The starting design is an antibody Fv whose heavy chain sits on a helical stretch of a glutaredoxin from unclassified Actinomycetota, while its light chain reaches across neighbouring strands and a loop. The structures and binding effects described here are computed, and none has been measured.

Target: MSSILFVTRAGCMLCAEARPLVETEAARRGHAFEVADIDRLDWQARWGDRVPVVLRDGVEVLSGRFTRRLIRRALR

Starting design: VH: QVQLQQSGTELKKPGASVKISCKATGYNIIDNFTEWIKQRPGHGLEWIGEIYLEKNYINYNENFKGKATFTANTSSNTVYMQLSSLTSEDSAVYYCARTSGPSGIDYWGQGTLVTVSA VL: DIVMTQSQKFMSTSVGDRVSVTCKASQNINYLLAWYQEKPGQSPKTLIYSARHRASGVPDRFTGSASGTDFTLTITNVQSEDLAEYFCQQYFKGPYTFGGGTKLEIK

Backbone model:
């Protein structure tokens, strides 16, 4: 079991499309899932404009545009 | 080859100010974070704040707002921290450091000792 | 502010031993935790990032582990040069706070 953090921003269309896919796969694998708003945690400069970003146990495993296949591979 | 070289030891009177330099080599300060940390005996390490020039981003720890001010000279690849209205509580070793994305600090400066005494 | 607690201020060990330095976060920090080593007369050096990942050049006898908000730095086969103070830091949410430190003494 890992901790999955989905980093997002209000109005991000890629984030809106990706979030349910990542959340579903995390649940399927028994991982914990949390969401962080890049603008509310003062993280903008650390990740720039690269939302969505997915961290697995604090390590970036996905960023930008990613497919269902990439999500399954990253969360295996 | 990454290195952060800080200015030397400072002896100051209460009420004065001090400006500590942090010269980076092996990378560009414009697109890297510079962190500032205070180390006082018996008080551990305190995060003062960080600066990221590409985005005009500065984030101060609330406890250091009004005390610390960050500036930079990009042509000399140097970040500065100024401490104002010095008191004995400001006597400490101050570090600059670099962070790279979500990995925390990867390189530390050698530290600058500031001593404030009457 | 997120409080990082290192409950052991001092620890003593012998060369060849195994020791564990602990750090507890006051809330979830999503594994965004680093361990630093400060040897006498030297600036801090990064040992571990993201709770479990060794920084470049760090010997594999240094291992990070995590469970919830409890974090551990384990040093196996302790060497005389491991005499240092060890700090944790969270970098999940500003201000990016440090633990109080653990001084490791080598007999």
């Amino acid at each position: 079991m890992s901790s999955i953090l989905f980093v997002t921003r209000a109005g991000c269309m890629l984030c809106a499309e990706a979030r349910p896919l990542v959340e579903t796969e995390a649940a399927r694998r028994g991982h914990a899932f949390e969401v962080a708003d890049i603008d509310r945690l003062d993280w903008q400069a650390r990740w720039g404009d690269r939302v969505p970003v997915v961290l697995r146990d604090g390590v970036e495993v996905l960023s930008g545009r990613f497919t269902r296949r990439l999500i399954r591979r990253a969360l295996r | 080859q990454v290195q952060l070289q800080q200015s030397g030891t400072e002896l100051k009177k209460p009420g004065a100010s001090v400006k500590i330099s942090c010269k980076a080599t092996g990378y560009n300060i414009i697109d890297n974070f510079t962190e500032w940390i205070k180390q006082r005996p018996g008080h551990g390490l305190e995060w003062i704040g960080e600066i990221y020039l590409e985005k005009n981003y500065i984030n101060y720890n609330e406890n250091f707002k009004g005390k610390a001010t960050f500036t930079a000279n990009t042509s000399s690849n140097t970040v500065y921290m100024q401490l104002s209205s010095l008191t004995s509580e400001d006597s400490a070793v101050y570090y600059c450091a670099r962070t790279s994305g979500p990995s925390g600090i990867d390189y530390w400066g050698q530290g600058t000792l500031v001593t404030v005494s009457a | 502010d997120i409080v990082m607690t290192q409950s052991q201020k001092f620890m003593s060990t012998s060369v060849g031993d195994r020791v564990s330095v602990t750090c507890k976060a006051s809330q979830n920090i999503n594994y965004l935790l680093a361990w630093y080593q400060e040897k006498p007369g030297q600036s801090p050096k990064t040992l571990i990032y993201s709770a479990r990942h060794r920084a470049s050049g760090v010997p594999d006898r240094f291992t990070g582990s995590a469970s919830g908000t409890d974090f551990t730095l384990t040093i196996t086969n302790v060497q005389s040069e491991d005499l240092a103070e060890y700090f944790c830091q969270q970098y999940f949410k500003g201000p990016y706070t440090f633990g109080g430190g653990t001084k490791l003494e080598i007999k």

Antibody residues carry H: or L: and are numbered sequentially along each chain; unprefixed residues belong to the target. H:E35 and H:E50 form salt bridges with R46, which also rests against H:F33 and L:Y96. Two more salt bridges join H:K55 to D49 and L:R52 to D57, while L:L32 and L:F92 pack around W43.

The first step, L:Y96S in CDR-L3, is predicted to be neutral. Serine gives up the tyrosine's packing on R46 and touches W43 instead, while L:L32 and L:F92 lose their packing there. The ring seems dispensable, but the starting design remains the running best.

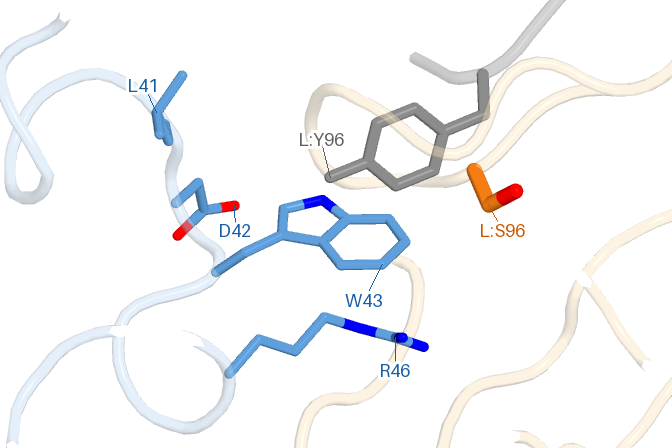
L:Y96S near L41, D42, W43 and R46, with the old side chain gray, the new one orange and target residues blue. In every panel, a dashed line is a polar contact in that particular model; the text follows the consensus of the predictions, so the two can differ.

Next, H:N59P/L:Y96Q is predicted to be deleterious. H:N59 in CDR-H2 only grazes D42, L:Y96 lies against R46, and the variant cannot be placed reliably. Proline may strain the backbone, or glutamine may fit poorly where serine was tolerated.

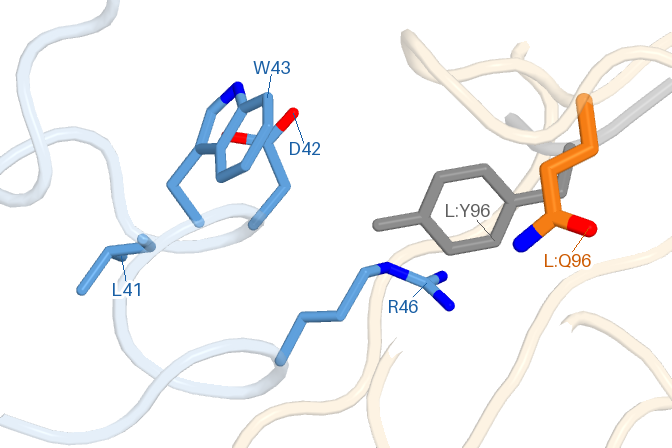
L:Y96Q with target L41, D42, W43 and R46.

In CDR-L1, L:N28L/L:Y31R is predicted to be strongly deleterious. Leucine cannot keep the asparagine's hydrogen bond to E34, and arginine removes a ring that lies on S3 and D57. With the new pose uncertain, either loss could be responsible.

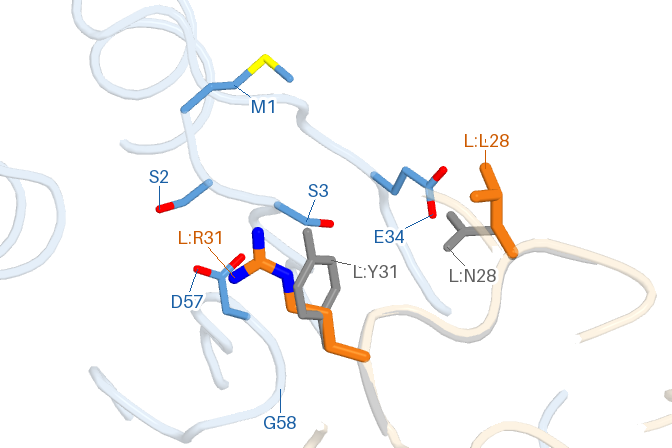
L:Y31R and L:N28L near S3, E34, D57 and G58, with the variant laid onto the earlier pose.

L:N30K/L:S50K is also predicted to be strongly deleterious. L:N30 packs on L5 and hydrogen-bonds to E34, while L:S50 in CDR-L2 nestles against G58 and bonds to its backbone. No dependable pose emerges. Despite the acidic residues nearby, a long lysine may be hard to accommodate at one or both sites.

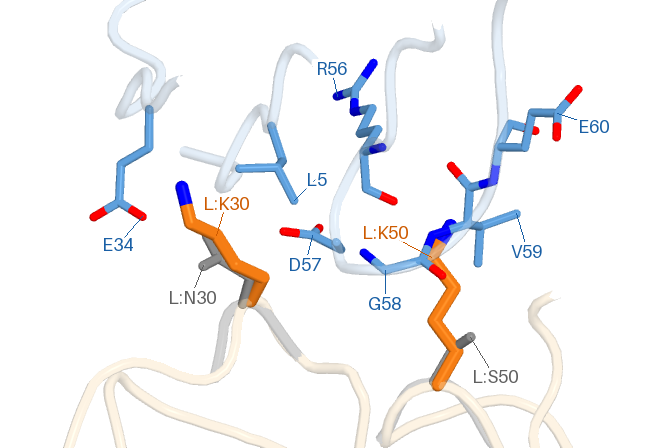
L:S50K and L:N30K near L5, E34, D57 and G58, with the variant superposed on the earlier pose.

The pair H:N59S/L:Y31S is predicted to be strongly deleterious, and its binding mode is unresolved. Since H:N59 contributes little contact here, losing the tyrosine's broad surface against S3 and D57 is the likelier cause, though the pairing prevents a firm assignment.

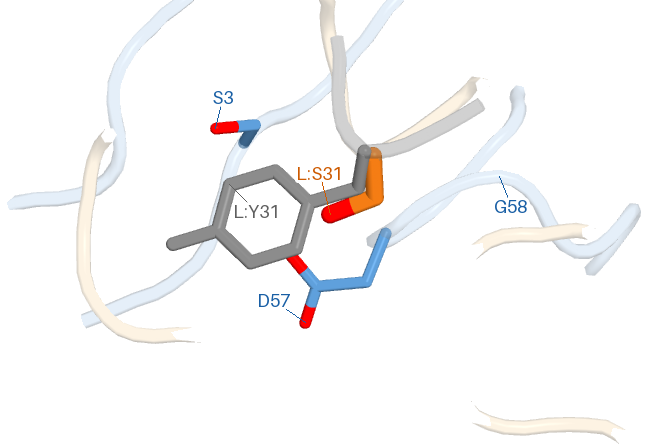
L:Y31S with target S3, D57 and G58.

On its own, H:Y57N is predicted to be deleterious. This CDR-H2 tyrosine packs on A45 and hydrogen-bonds to the D42 backbone. The variant has no clear placement, but asparagine is probably too short to do both jobs.

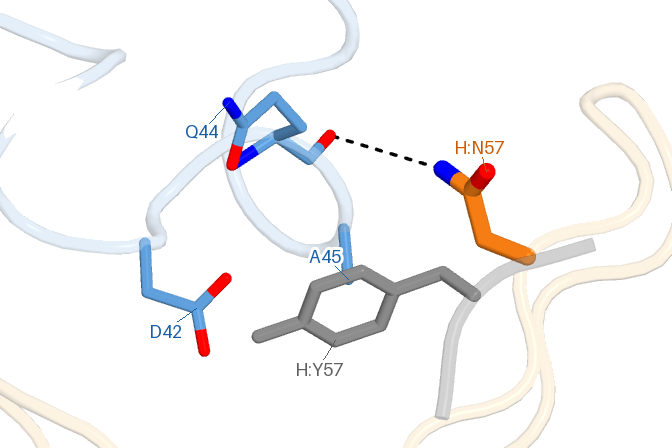
H:Y57N with target D42, Q44 and A45.

L:L32V/L:S50Q is predicted to be strongly deleterious. The leucine spans W43 and G58, with the serine also against G58. Valine may fall short and glutamine may crowd the backbone, although the modelled complex is too uncertain to tell.

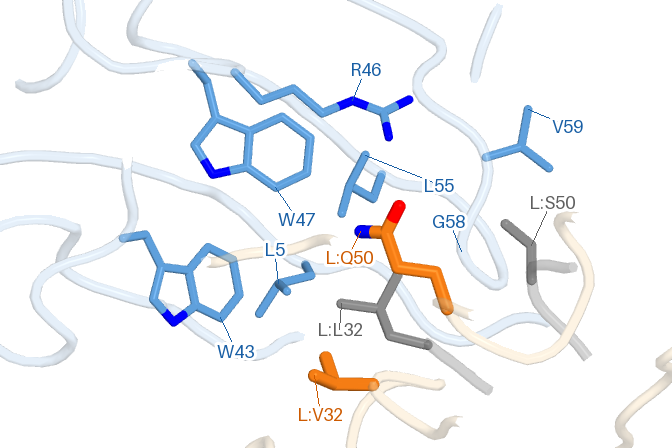
L:S50Q and L:L32V among target residues including W43, L55 and G58.

The CDR-L3 substitution L:K93S is predicted to be deleterious. The lysine has no persistent target contact and the variant settles into no trustworthy pose, so the contacts do not explain this result.

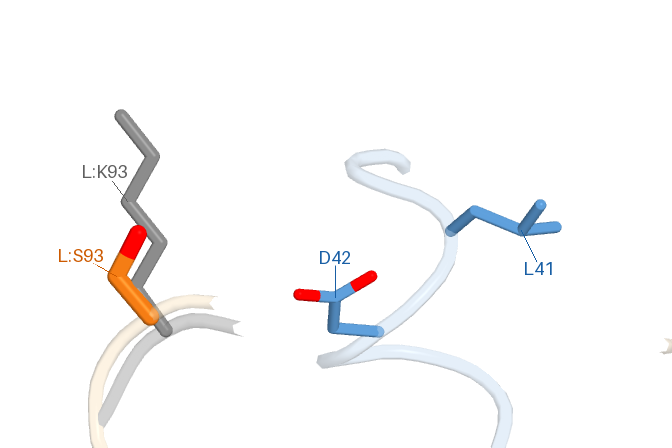
L:K93S with target L41 and D42.

In CDR-H1, H:F33L is predicted to be strongly beneficial and becomes the running best. Leucine packs on A45 and R46, just as phenylalanine did. The unchanged partners leave the gain unexplained, though a smaller, more flexible hydrophobic side chain may fit the helix more comfortably.

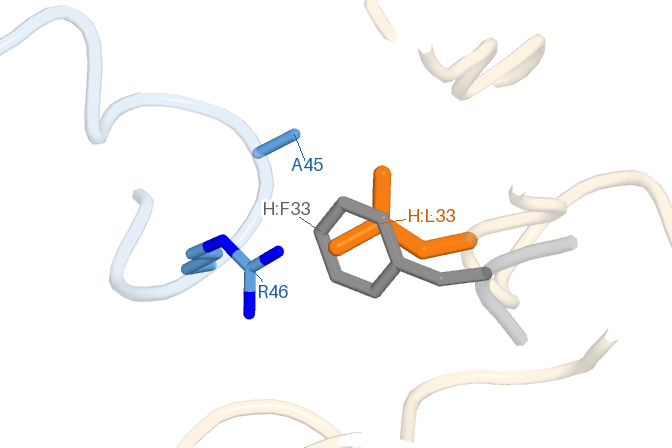
H:F33L with target A45 and R46.

On that background, L:L32Y is predicted to be strongly deleterious. It replaces the leucine lying against W43 and G58 with a longer, rigid ring, and no reliable arrangement is found. Together with the earlier valine variant, this suggests a space suited to leucine's shape.

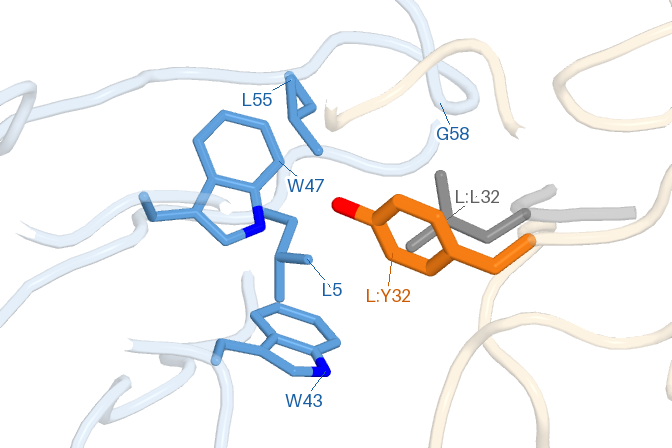
L:L32Y with target L5, W43, W47, L55 and G58.

H:G101P in CDR-H3 is predicted to be beneficial and is carried forward. Glycine scarcely reaches R46, whereas proline packs against it and may also stiffen the loop. Elsewhere, H:E50 gains contact with A45 and H:Y57 with G48, and the hydrogen bond to the D42 backbone passes from H:Y57 to H:N59.

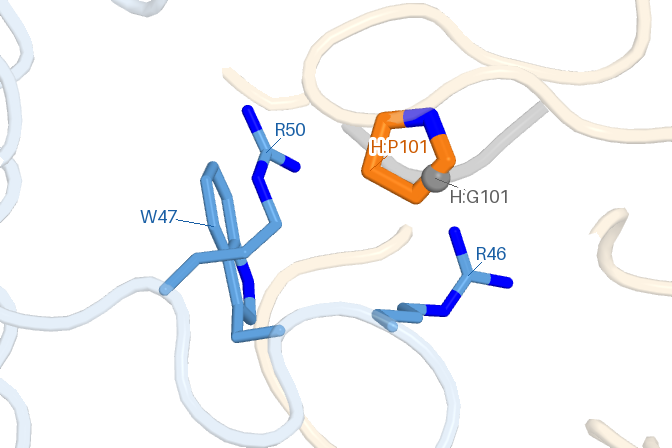
H:G101P with target R46, W47 and R50.

The following step, H:N59D, is predicted to be strongly deleterious. Aspartate cannot donate the newly formed hydrogen bond, and its charge is probably unwelcome near D42; it keeps no lasting target contact. H:Y57 trades Q44 and G48 for D42, and H:E50 loses A45. New contacts from L:L32 to W47 and L:Y96 to R46 apparently do not compensate.

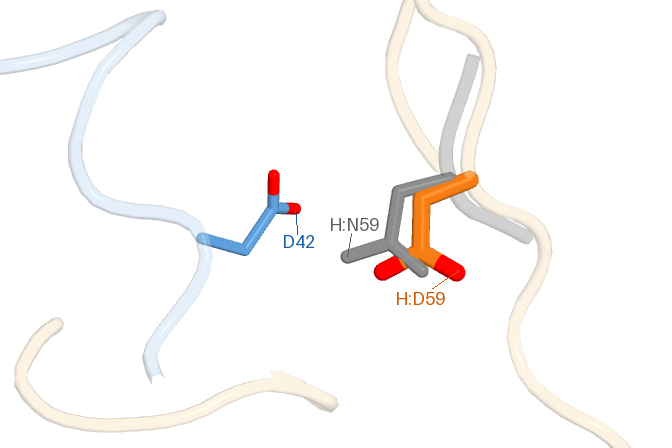
H:N59D and target D42, with the old binder laid onto the new pose.

H:N59Y/L:Y31N is predicted to be deleterious. The new tyrosine packs on D42 and A45 and hydrogen-bonds to Q44, but the bond to the D42 backbone is gone. L:N31 keeps D57 and loses S3. H:Y57 also leaves G48, H:P102 leaves L55, and H:E54 comes close to the like-charged D49. Any of these changes could outweigh the added contacts.

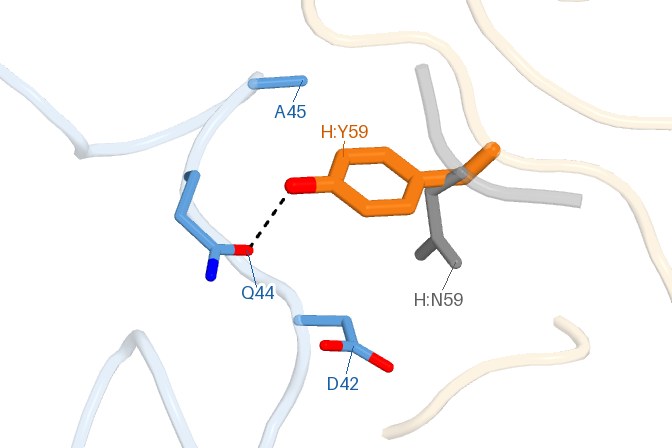
H:N59Y with target D42, Q44 and A45.

L:N30H/L:G94P is predicted to be beneficial, and both substitutions join the running best. Histidine packs on L5 and E34, giving up the asparagine's hydrogen bonds to S3 and E34. The CDR-L3 proline only brushes L41, D42 and W43, so it may act through loop shape. H:Y57 loses G48, but H:K55 gains packing on D49, the H:P101 backbone hydrogen-bonds to R50, and L:Y96 hydrogen-bonds to R46. Neither substitution can be credited alone.

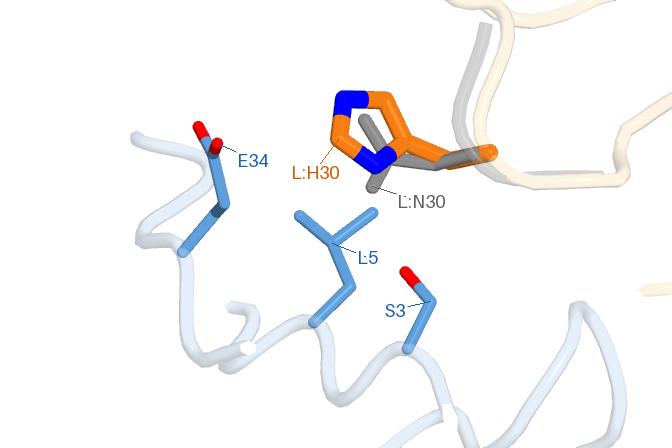
L:N30H with target S3, L5 and E34.

L:S50L/L:F92Y is predicted to be strongly deleterious, leaving the binding geometry in doubt. Leucine removes the hydroxyl that can bond to the G58 backbone, and tyrosine adds one to a ring packed on L41 and W43. Either could hurt, though every variant with a larger residue at L:50 has fared badly.

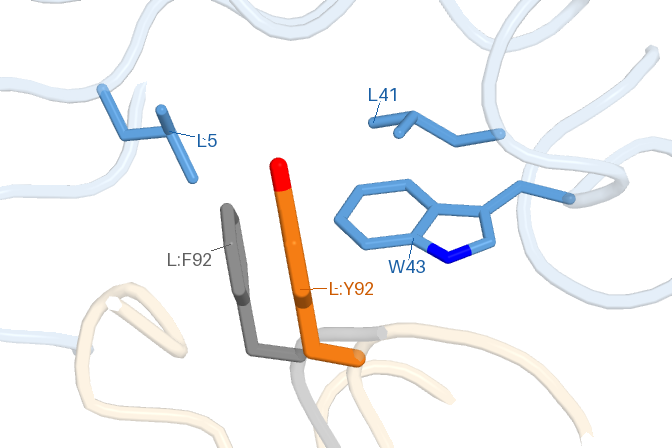
L:F92Y with target L5, L41 and W43.

The best design overall carries H:F33L/H:G101P/L:N30H/L:G94P. It has a confidently modelled interface and is predicted to bind much better than the start.

Final design: VH: QVQLQQSGTELKKPGASVKISCKATGYNIIDNLTEWIKQRPGHGLEWIGEIYLEKNYINYNENFKGKATFTANTSSNTVYMQLSSLTSEDSAVYYCARTSPPSGIDYWGQGTLVTVSA VL: DIVMTQSQKFMSTSVGDRVSVTCKASQNIHYLLAWYQEKPGQSPKTLIYSARHRASGVPDRFTGSASGTDFTLTITNVQSEDLAEYFCQQYFKPPYTFGGGTKLEIK

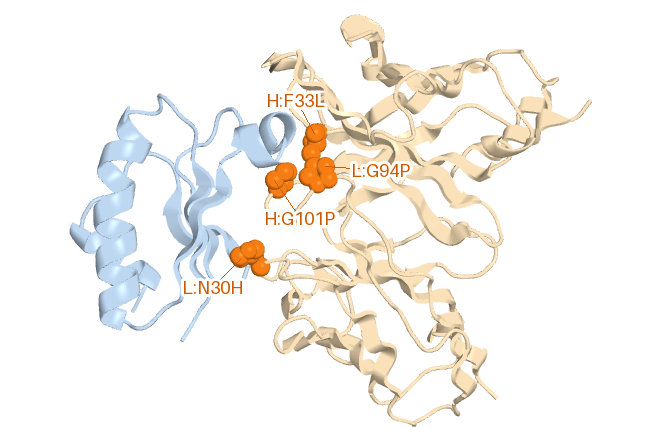
The whole final complex, with the target pale blue, the binder pale orange and side chains that differ from the start as orange spheres.

Against this target, the predictions favor compact nonpolar packing on the helix around A45 and R46: leucine at H:33 and proline at H:101, supported by tyrosine at H:57 and an asparagine at H:59 that bonds to the D42 backbone. The salt bridges from H:E35 and H:E50 to R46, H:K55 to D49 and L:R52 to D57 persist in the best design, although none was varied.

On the light chain, they favor leucine at L:32 beside W43 and keeping L:K93. On the weaker evidence of paired substitutions, they also favor tyrosine at L:31, a small serine at L:50 against G58, phenylalanine at L:92, and histidine at L:30 together with proline at L:94. They argue against an acidic residue at H:59, shortening H:Y57, and added bulk beside G58.